The binder covers a surface of the Bacillota ribosomal processing cysteine protease Prp made up of a helix, a neighboring strand and nearby loops. Nonpolar side chains lie along the helix and strand, with polar and acidic groups among and around them.

Target sequence: MIAAEFKQRKGTGIVEFSIKGHSGYSESGSDIVCAAVSSAAYMAANTITDVIGAKPEIDLSDGFLVLKLSLQDALKCSVITEGLKLHVLALSEQYQNFIKVKISEV

Starting binder, a helical miniprotein of 91 residues: SKEAEKAYRAIVAVIASALAANLANLVRKFPKKKVEKILASYQKALADARKHLKENRGKKEYSPEDELSDEGKIERNRKVVAALEKVVAEM

Structure prediction before any mutation:
């Protein structure tokens, strides 16, 4: 089970996103779905840091990514962070048993 | 089927390579100690996946699909570990 969360603020956009995976051996086939979500999230993180030049707070380990943006950086990054949200939501529709998405206002 | 297993392994290999490359690029911005901690977490995940495969191979309740899944985790984590080791060595 992959848990994706997007925290957004009206007028600014997404200020935090996280991808947290459960790597159970009982979930045959979920490895591809987990890798697809993680790859997209890392591509978004690299775009934020290398292309946009923002300075997010990143917490990362196996099966865990949290990225936090200042309000100013969140505005600059809205295109890529909204794109990631749309991408993950599309995957969650196809893989409802493997991906849960939570969107919250902060 | 054998064709499905071959396709699965090929897909896993491609995704694992892309994941490892993106992750390695991201962590180059971090302090060496932080990268070493991240590397350790993937080294543990690799060891755990190898242990799980070894302990369950041949058991009736351990299906070919379960084995293929463990092989995929091993391949992914092996590529990530190799990429992160290279980053640490360059620091």
């Amino acid at each position: 089970m992959i848990a994706a969360e997007f925290k957004q603020r009206k007028g600014t956009g997404i200020v935090e996103f996280s991808i947290k995976g459960h790597s159970g051996y009982s979930e045959s086939g979920s490895d591809i779905v987990c890798a697809a979500v993680s790859s997209a999230a890392y591509m978004a993180a690299n775009t934020i840091t290398d292309v946009i030049g923002a300075k997010p707070e990143i917490d990362l380990s196996d099966g865990f990514l949290v990225l936090k943006l200042s309000l100013q950086d969140a505005l600059k990054c809205s295109v890529i962070t909204e794109g990631l949200k749309l991408h993950v939501l599309a995957l969650s529709e196809q893989y409802q048993n493997f991906i849960k998405v939570k969107i919250s206002e902060v | 089927s054998k064709e499905a297993e071959k396709a699965y392994r090929a897909i896993v290999a491609v995704i694992a390579s892309a994941l490892a490359a993106n992750l390695a690029n991201l962590v180059r911005k971090f302090p060496k100690k932080k990268v070493e901690k991240i590397l350790a977490s993937y080294q543990k995940a690799l060891a755990d996946a190898r242990k799980h495969l070894k302990e369950n191979r041949g058991k009736k309740e351990y299906s070919p699909e379960d084995e293929l899944s463990d092989e995929g985790k091993i391949e992914r984590n092996r590529k990530v570990v190799a990429a992160l080791e290279k980053v640490v060595a360059e620091m």

Every structure and effect described here comes from computational prediction, not measurement. Each variant is compared with the parent sequence, the best design up to that point.

With L26S+F30I, predicted binding is about unchanged. Binder Ser26 gives up leucine's packing against target Ala45 and Ile58 but hydrogen bonds to Asn46, while binder position 30 shifts from target Ile58 to Leu60. New packing by binder Asn22 and Val27 may offset the losses. Neither swap is kept.

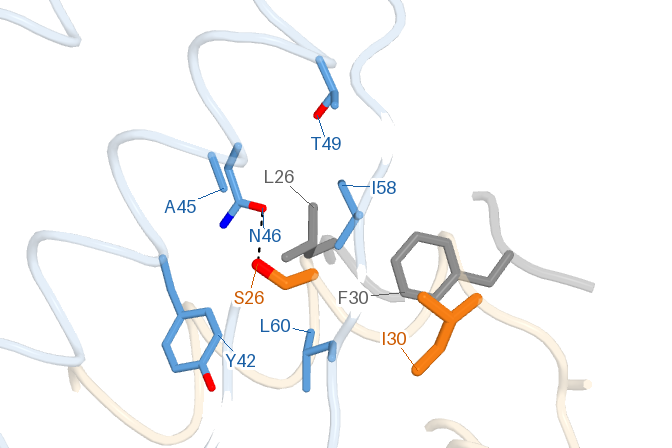
L26S+F30I is shown near target Ala45, Asn46, Ile58 and Leu60, with old side chains gray, new ones orange and target residues blue. These views use one predicted model apiece and draw its polar contacts as dashes; the text follows the consensus of the predictions, so the two can differ.

A45R makes the modelled interaction much stronger. Alanine, in the binder's second helix, simply rests against target Asp62, whereas arginine adds a salt bridge to it. This charge pairing probably explains the gain, which comes despite some lost hydrogen bonds elsewhere. The variant becomes the parent sequence.

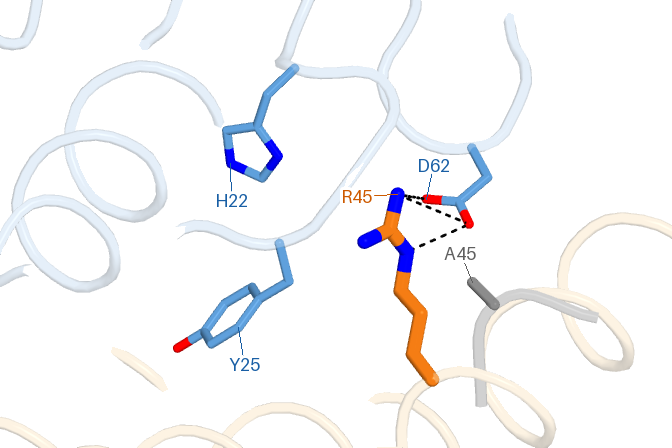
A45R is shown with target His22, Tyr25 and Asp62.

S69D leaves the modelled interaction much the same. In the binder's third helix, serine only grazes target Ser28; aspartate lies against it and hydrogen bonds to the Gly29 backbone. The added contacts bring no evident benefit, and serine stays.

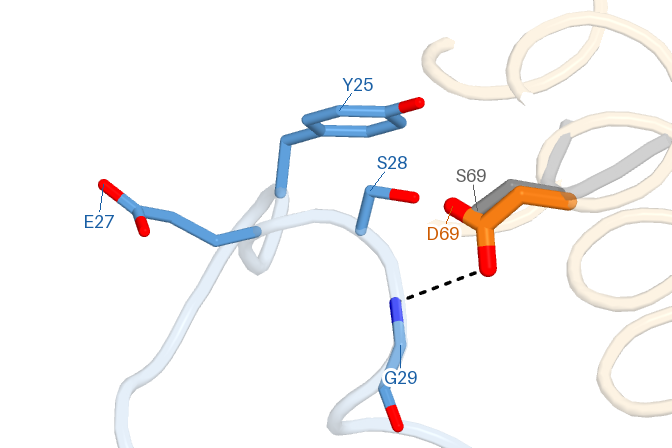
S69D appears beside target Ser28 and Gly29.

S17N+R45E is predicted to impair binding greatly and is discarded. Binder position 17 has no lasting target contact with either side chain. Glu45 replaces the salt bridge to target Asp62 with a close approach of negative charges, making repulsion the likely cause, although the swaps are not tested separately.

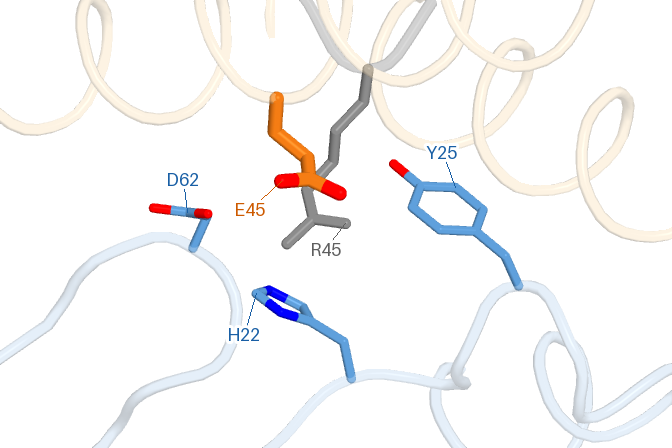
R45E is drawn with target His22, Tyr25 and Asp62.

With R45H+K73D, the modelled interaction gets stronger. Binder His45 trades the salt bridge for hydrogen bonds to target Asp62 and the Gly24 backbone, and also touches Ser23. Binder Asp73 hydrogen bonds to target Ser26, but loses lysine's contact with Tyr25 and sits near the like charge of Asp31. A closer polar fit to the loops may outweigh that repulsion, though neither swap can be credited alone. Both enter the parent sequence.

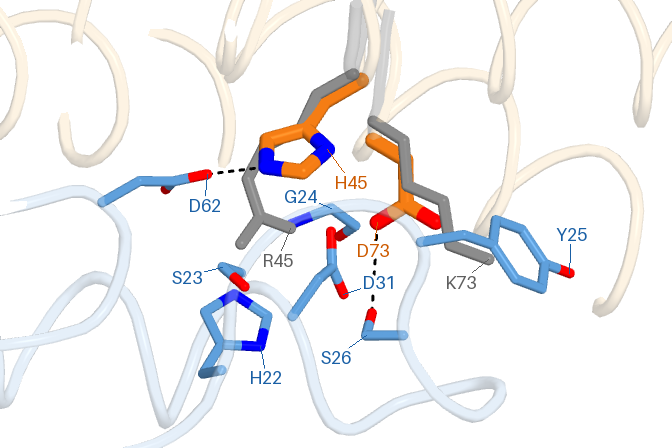
R45H+K73D is shown among target Ser23, Gly24, Ser26, Asp31 and Asp62.

F30M+H45F+D73S is predicted to impair binding. Binder Met30 preserves packing against target Ile58 and Leu60. Binder Phe45 still meets the loops but cannot make histidine's side-chain hydrogen bonds, and Ser73 loses the bond to target Ser26. The missing polar contacts plausibly explain the decline, and the parent sequence stands.

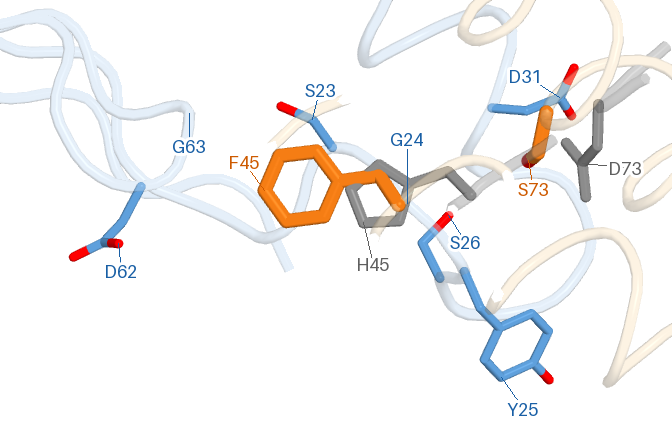
H45F+D73S appears with target Gly24, Ser26, Asp31 and Asp62.

Under S41H+D73L, the modelled interaction gets much weaker. Binder position 41 touches target Asp62 either way, while binder Leu73 exchanges the hydrogen bond to target Ser26 for packing against Gly24 and Tyr25. Binder Lys29 and Lys34 also lose hydrogen bonds, so the damage may extend across the interface. Both swaps are dropped.

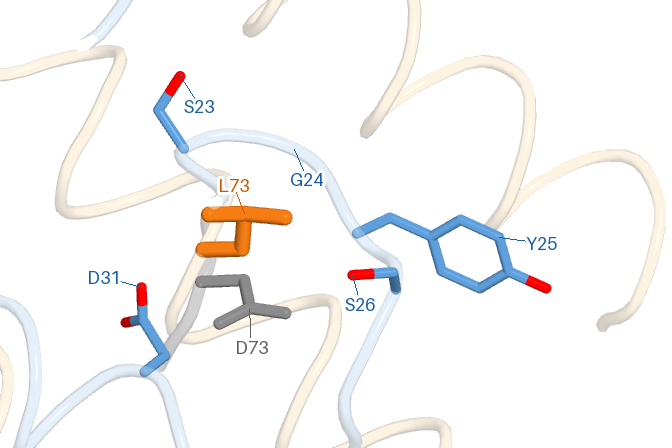
D73L is drawn near target Gly24, Tyr25, Ser26 and Asp31.

N25A+D73K+R76I is predicted to improve binding. Binder position 25 only brushes target Asn46 before and after. Restoring binder Lys73 removes a negative charge beside target Asp31, and binder Ile76 settles against that same residue, which arginine scarcely reaches. Less repulsion and closer packing may both help, but their shares are unknown. This variant becomes the parent sequence.

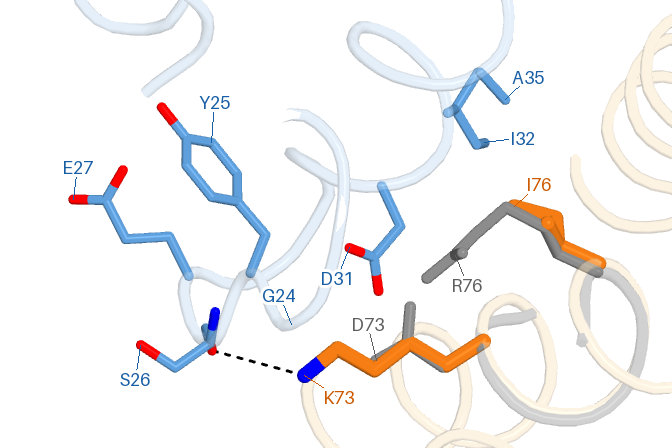
D73K+R76I is shown with target Ser26, Asp31, Ile32 and Ala35.

K73N makes little difference to predicted binding. Asparagine keeps lysine's contact with target Asp31 and adds a hydrogen bond to it. Such a bond may merely replace one to water, and the binder retains Lys73.

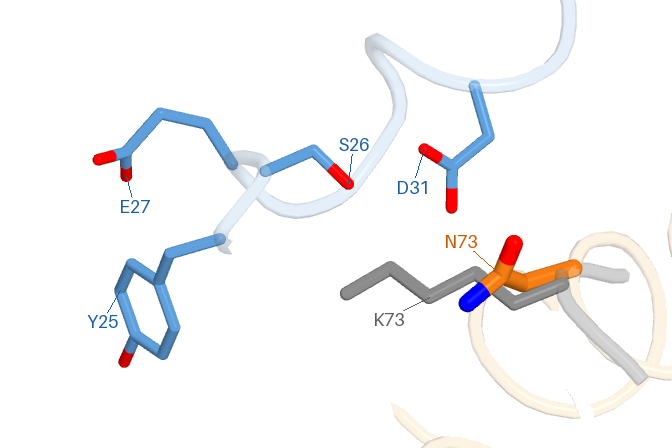
K73N appears beside target Tyr25, Ser26 and Asp31.

After K34I+S69Q, the modelled interaction is about as strong as before. Binder Ile34 loses lysine's salt bridge to target Asp59 and its hydrogen bond to the Leu60 backbone. Binder Gln69 bonds to target Ser28 in place of the Gly29 backbone. The contacts do not explain why the losses cost so little. Neither swap is carried forward.

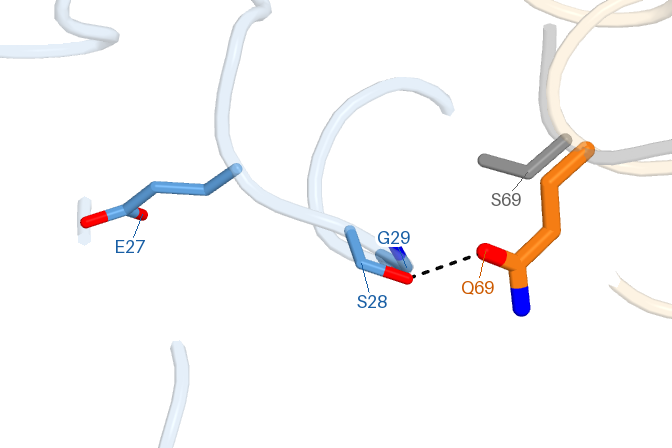
S69Q is drawn with target Glu27, Ser28 and Gly29.

I15V+N22L is predicted to impair binding severely and is rejected. In the parent sequence's first helix, Ile15 lies against target Ile32 and Ala35, while Asn22 hydrogen bonds to both the side chain and backbone of target Ser39. The variant cannot be placed reliably on the target, so its contacts are unknown, and this pair alone cannot show which swap is responsible.

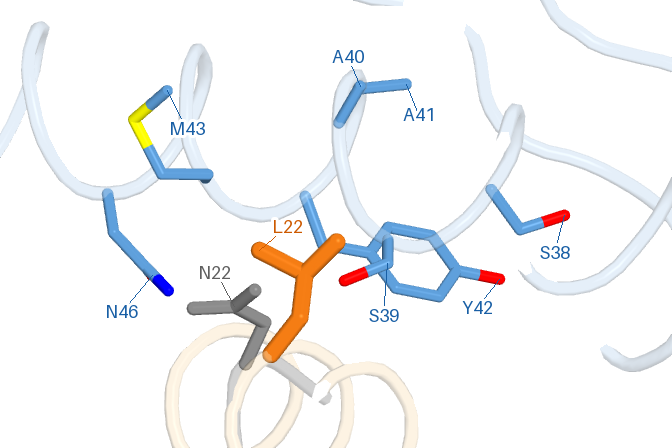
N22L is overlaid on the parent sequence's pose near target Ser39, Tyr42, Met43 and Asn46.

K29F weakens the modelled interaction. At the end of the binder's first helix, lysine forms a salt bridge with target Asp50, hydrogen bonds to Asn46 and leans on Thr49. Phenylalanine offers only packing against target Thr49 and Asp50, apparently a poor exchange on this polar patch. Lysine stays.

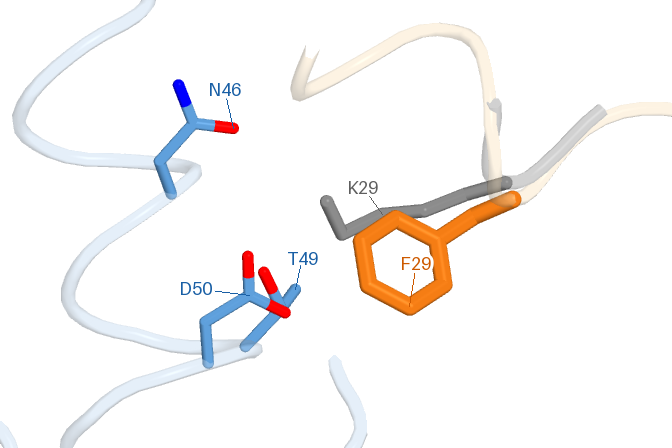
K29F is shown with target Asn46, Thr49 and Asp50.

I76Y is predicted to impair binding. The binder side chain moves its contact from target Asp31 to Tyr25, perhaps because the larger ring does not fit where isoleucine sits. The parent sequence keeps Ile76.

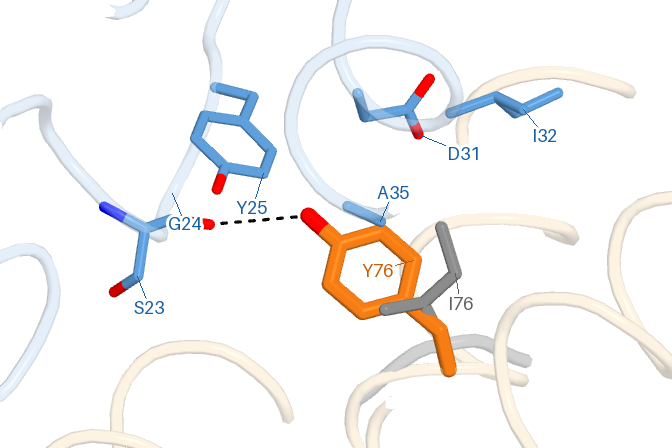
I76Y appears near target Tyr25, Asp31 and Ile32.

With L23V, the modelled interaction gets weaker. Binder Leu23 spans Tyr42 on the target helix and Leu60 on the target strand, whereas valine reaches only Tyr42. The shorter side chain probably leaves a gap in the nonpolar packing, and it is not adopted.

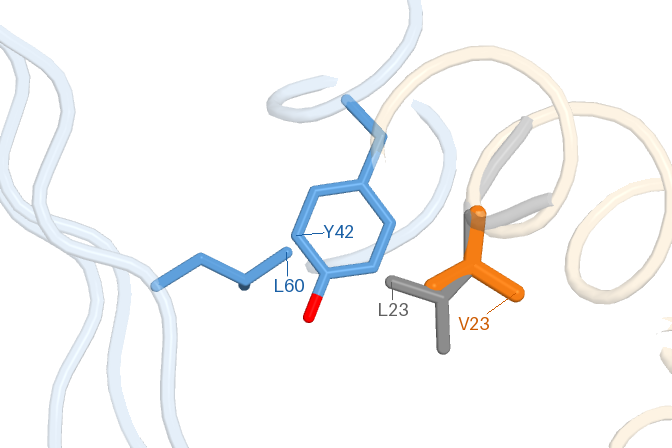
L23V is drawn with target Tyr42 and Leu60.

I38F+E65H+K73M is predicted to impair binding and is set aside. Binder Phe38 touches target Leu60 and Ser61 as isoleucine does, binder position 65 loses a glancing contact with target Ser28, and binder Met73 adds target Tyr25 to its Asp31 contact. Binder Leu23 loses target Leu60, possibly through crowding by the new ring, but no single cause is established.

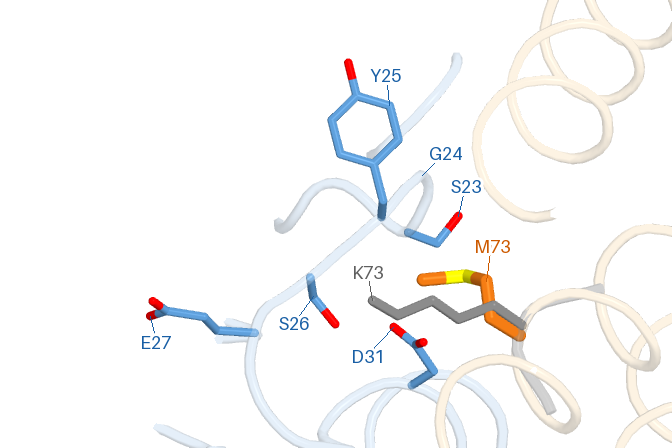
K73M is shown beside target Tyr25, Ser26 and Asp31.

A25L+L26M makes the modelled interaction weaker. Binder Leu25 now rests on target Asn46, and binder Met26 extends to target Ile58 and Leu65. However, the backbone hydrogen bond from position 26 to target Asn46 disappears, as do binder Asn22's bond to the target Ser39 backbone and binder Leu23's contact with target Leu60. The new side chains may displace their neighbors, and neither is kept.

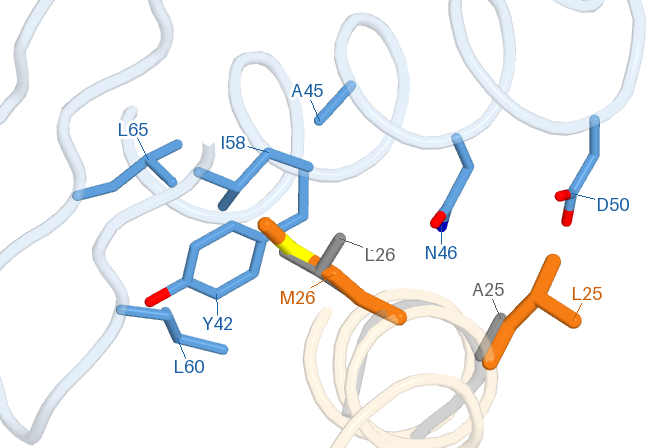
A25L+L26M appears with target Tyr42, Asn46, Ile58, Leu60 and Leu65.

For K73Q+I76V, predicted binding holds about level. Binder Gln73 adds contacts with target Tyr25 and Ser26, including a hydrogen bond to the latter's backbone, while the smaller Val76 loses touch with target Asp31. Gain and loss may cancel, and the parent sequence is unchanged.

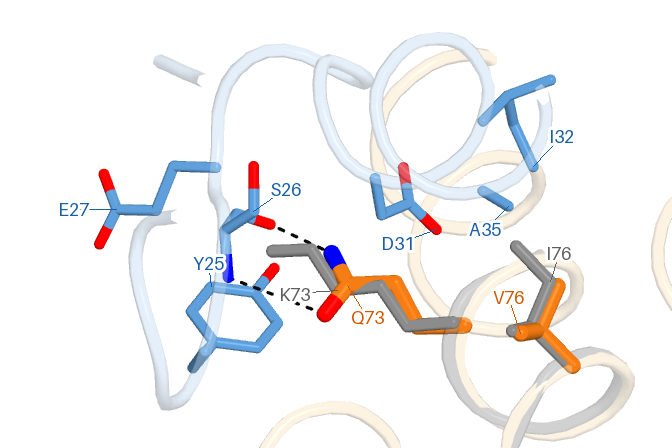
K73Q+I76V is drawn near target Tyr25, Ser26, Asp31 and Ile32.

N22L makes the modelled interaction far weaker and is discarded. Again no reliable pose emerges, so this swap suffices for a large loss without I15V. Binder Asn22 fits against target Tyr42 and Met43 while bonding to Ser39. Leucine is similar in size but lacks the amide, which suggests that those hydrogen bonds help position the binder.

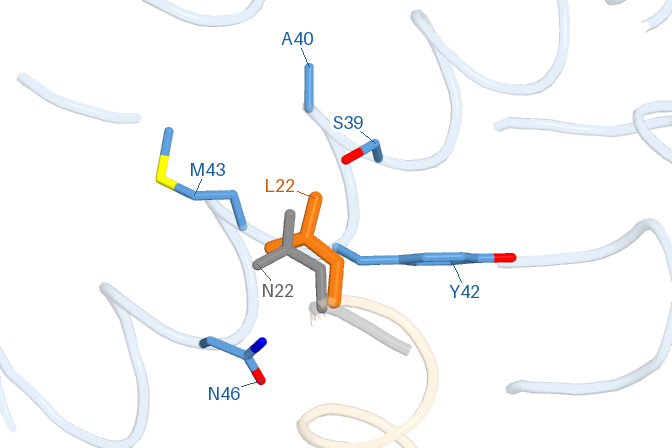
N22L is superimposed on the parent sequence's pose beside target Ser39, Tyr42, Met43 and Asn46.

The best design overall is the variant produced by N25A+D73K+R76I. Its net difference from the start is N25A+A45H+R76I, and it has a confidently modelled interface and much stronger predicted binding.

Final sequence: SKEAEKAYRAIVAVIASALAANLAALVRKFPKKKVEKILASYQKHLADARKHLKENRGKKEYSPEDELSDEGKIEINRKVVAALEKVVAEM

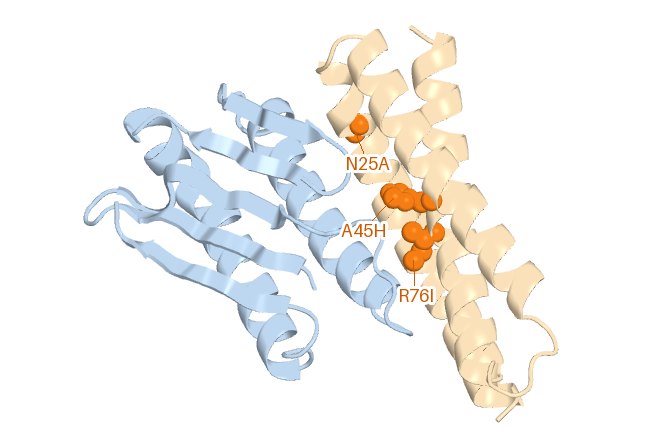
The whole final complex shows the target in pale blue and the binder in pale orange, with side chains that differ from the start as orange spheres.

Against this target, the predictions favor a nonpolar binder face with well-placed polar groups. Binder Ile15 and Leu19 follow the target helix, Leu23 and Leu26 bridge target Tyr42 and Leu60, and binder Phe30 and Ile38 cover the strand. Within that face, binder position 22 favors asparagine for bonding to target Ser39, and position 29 favors lysine opposite target Asp50. Binder position 45 does best with a hydrogen bond donor for target Asp62, either histidine or arginine. Near target Asp31, the predictions favor a compact branched side chain such as isoleucine at binder position 76, while positions 69 and 73 tolerate several polar residues.

The predictions argue against leucine at binder position 22, a shorter side chain at 23, aromatic rings at 29 or 76, and probably an acid at 45. They also favor preserving existing hydrogen bonds and packing over adding bulk simply to touch more of the target.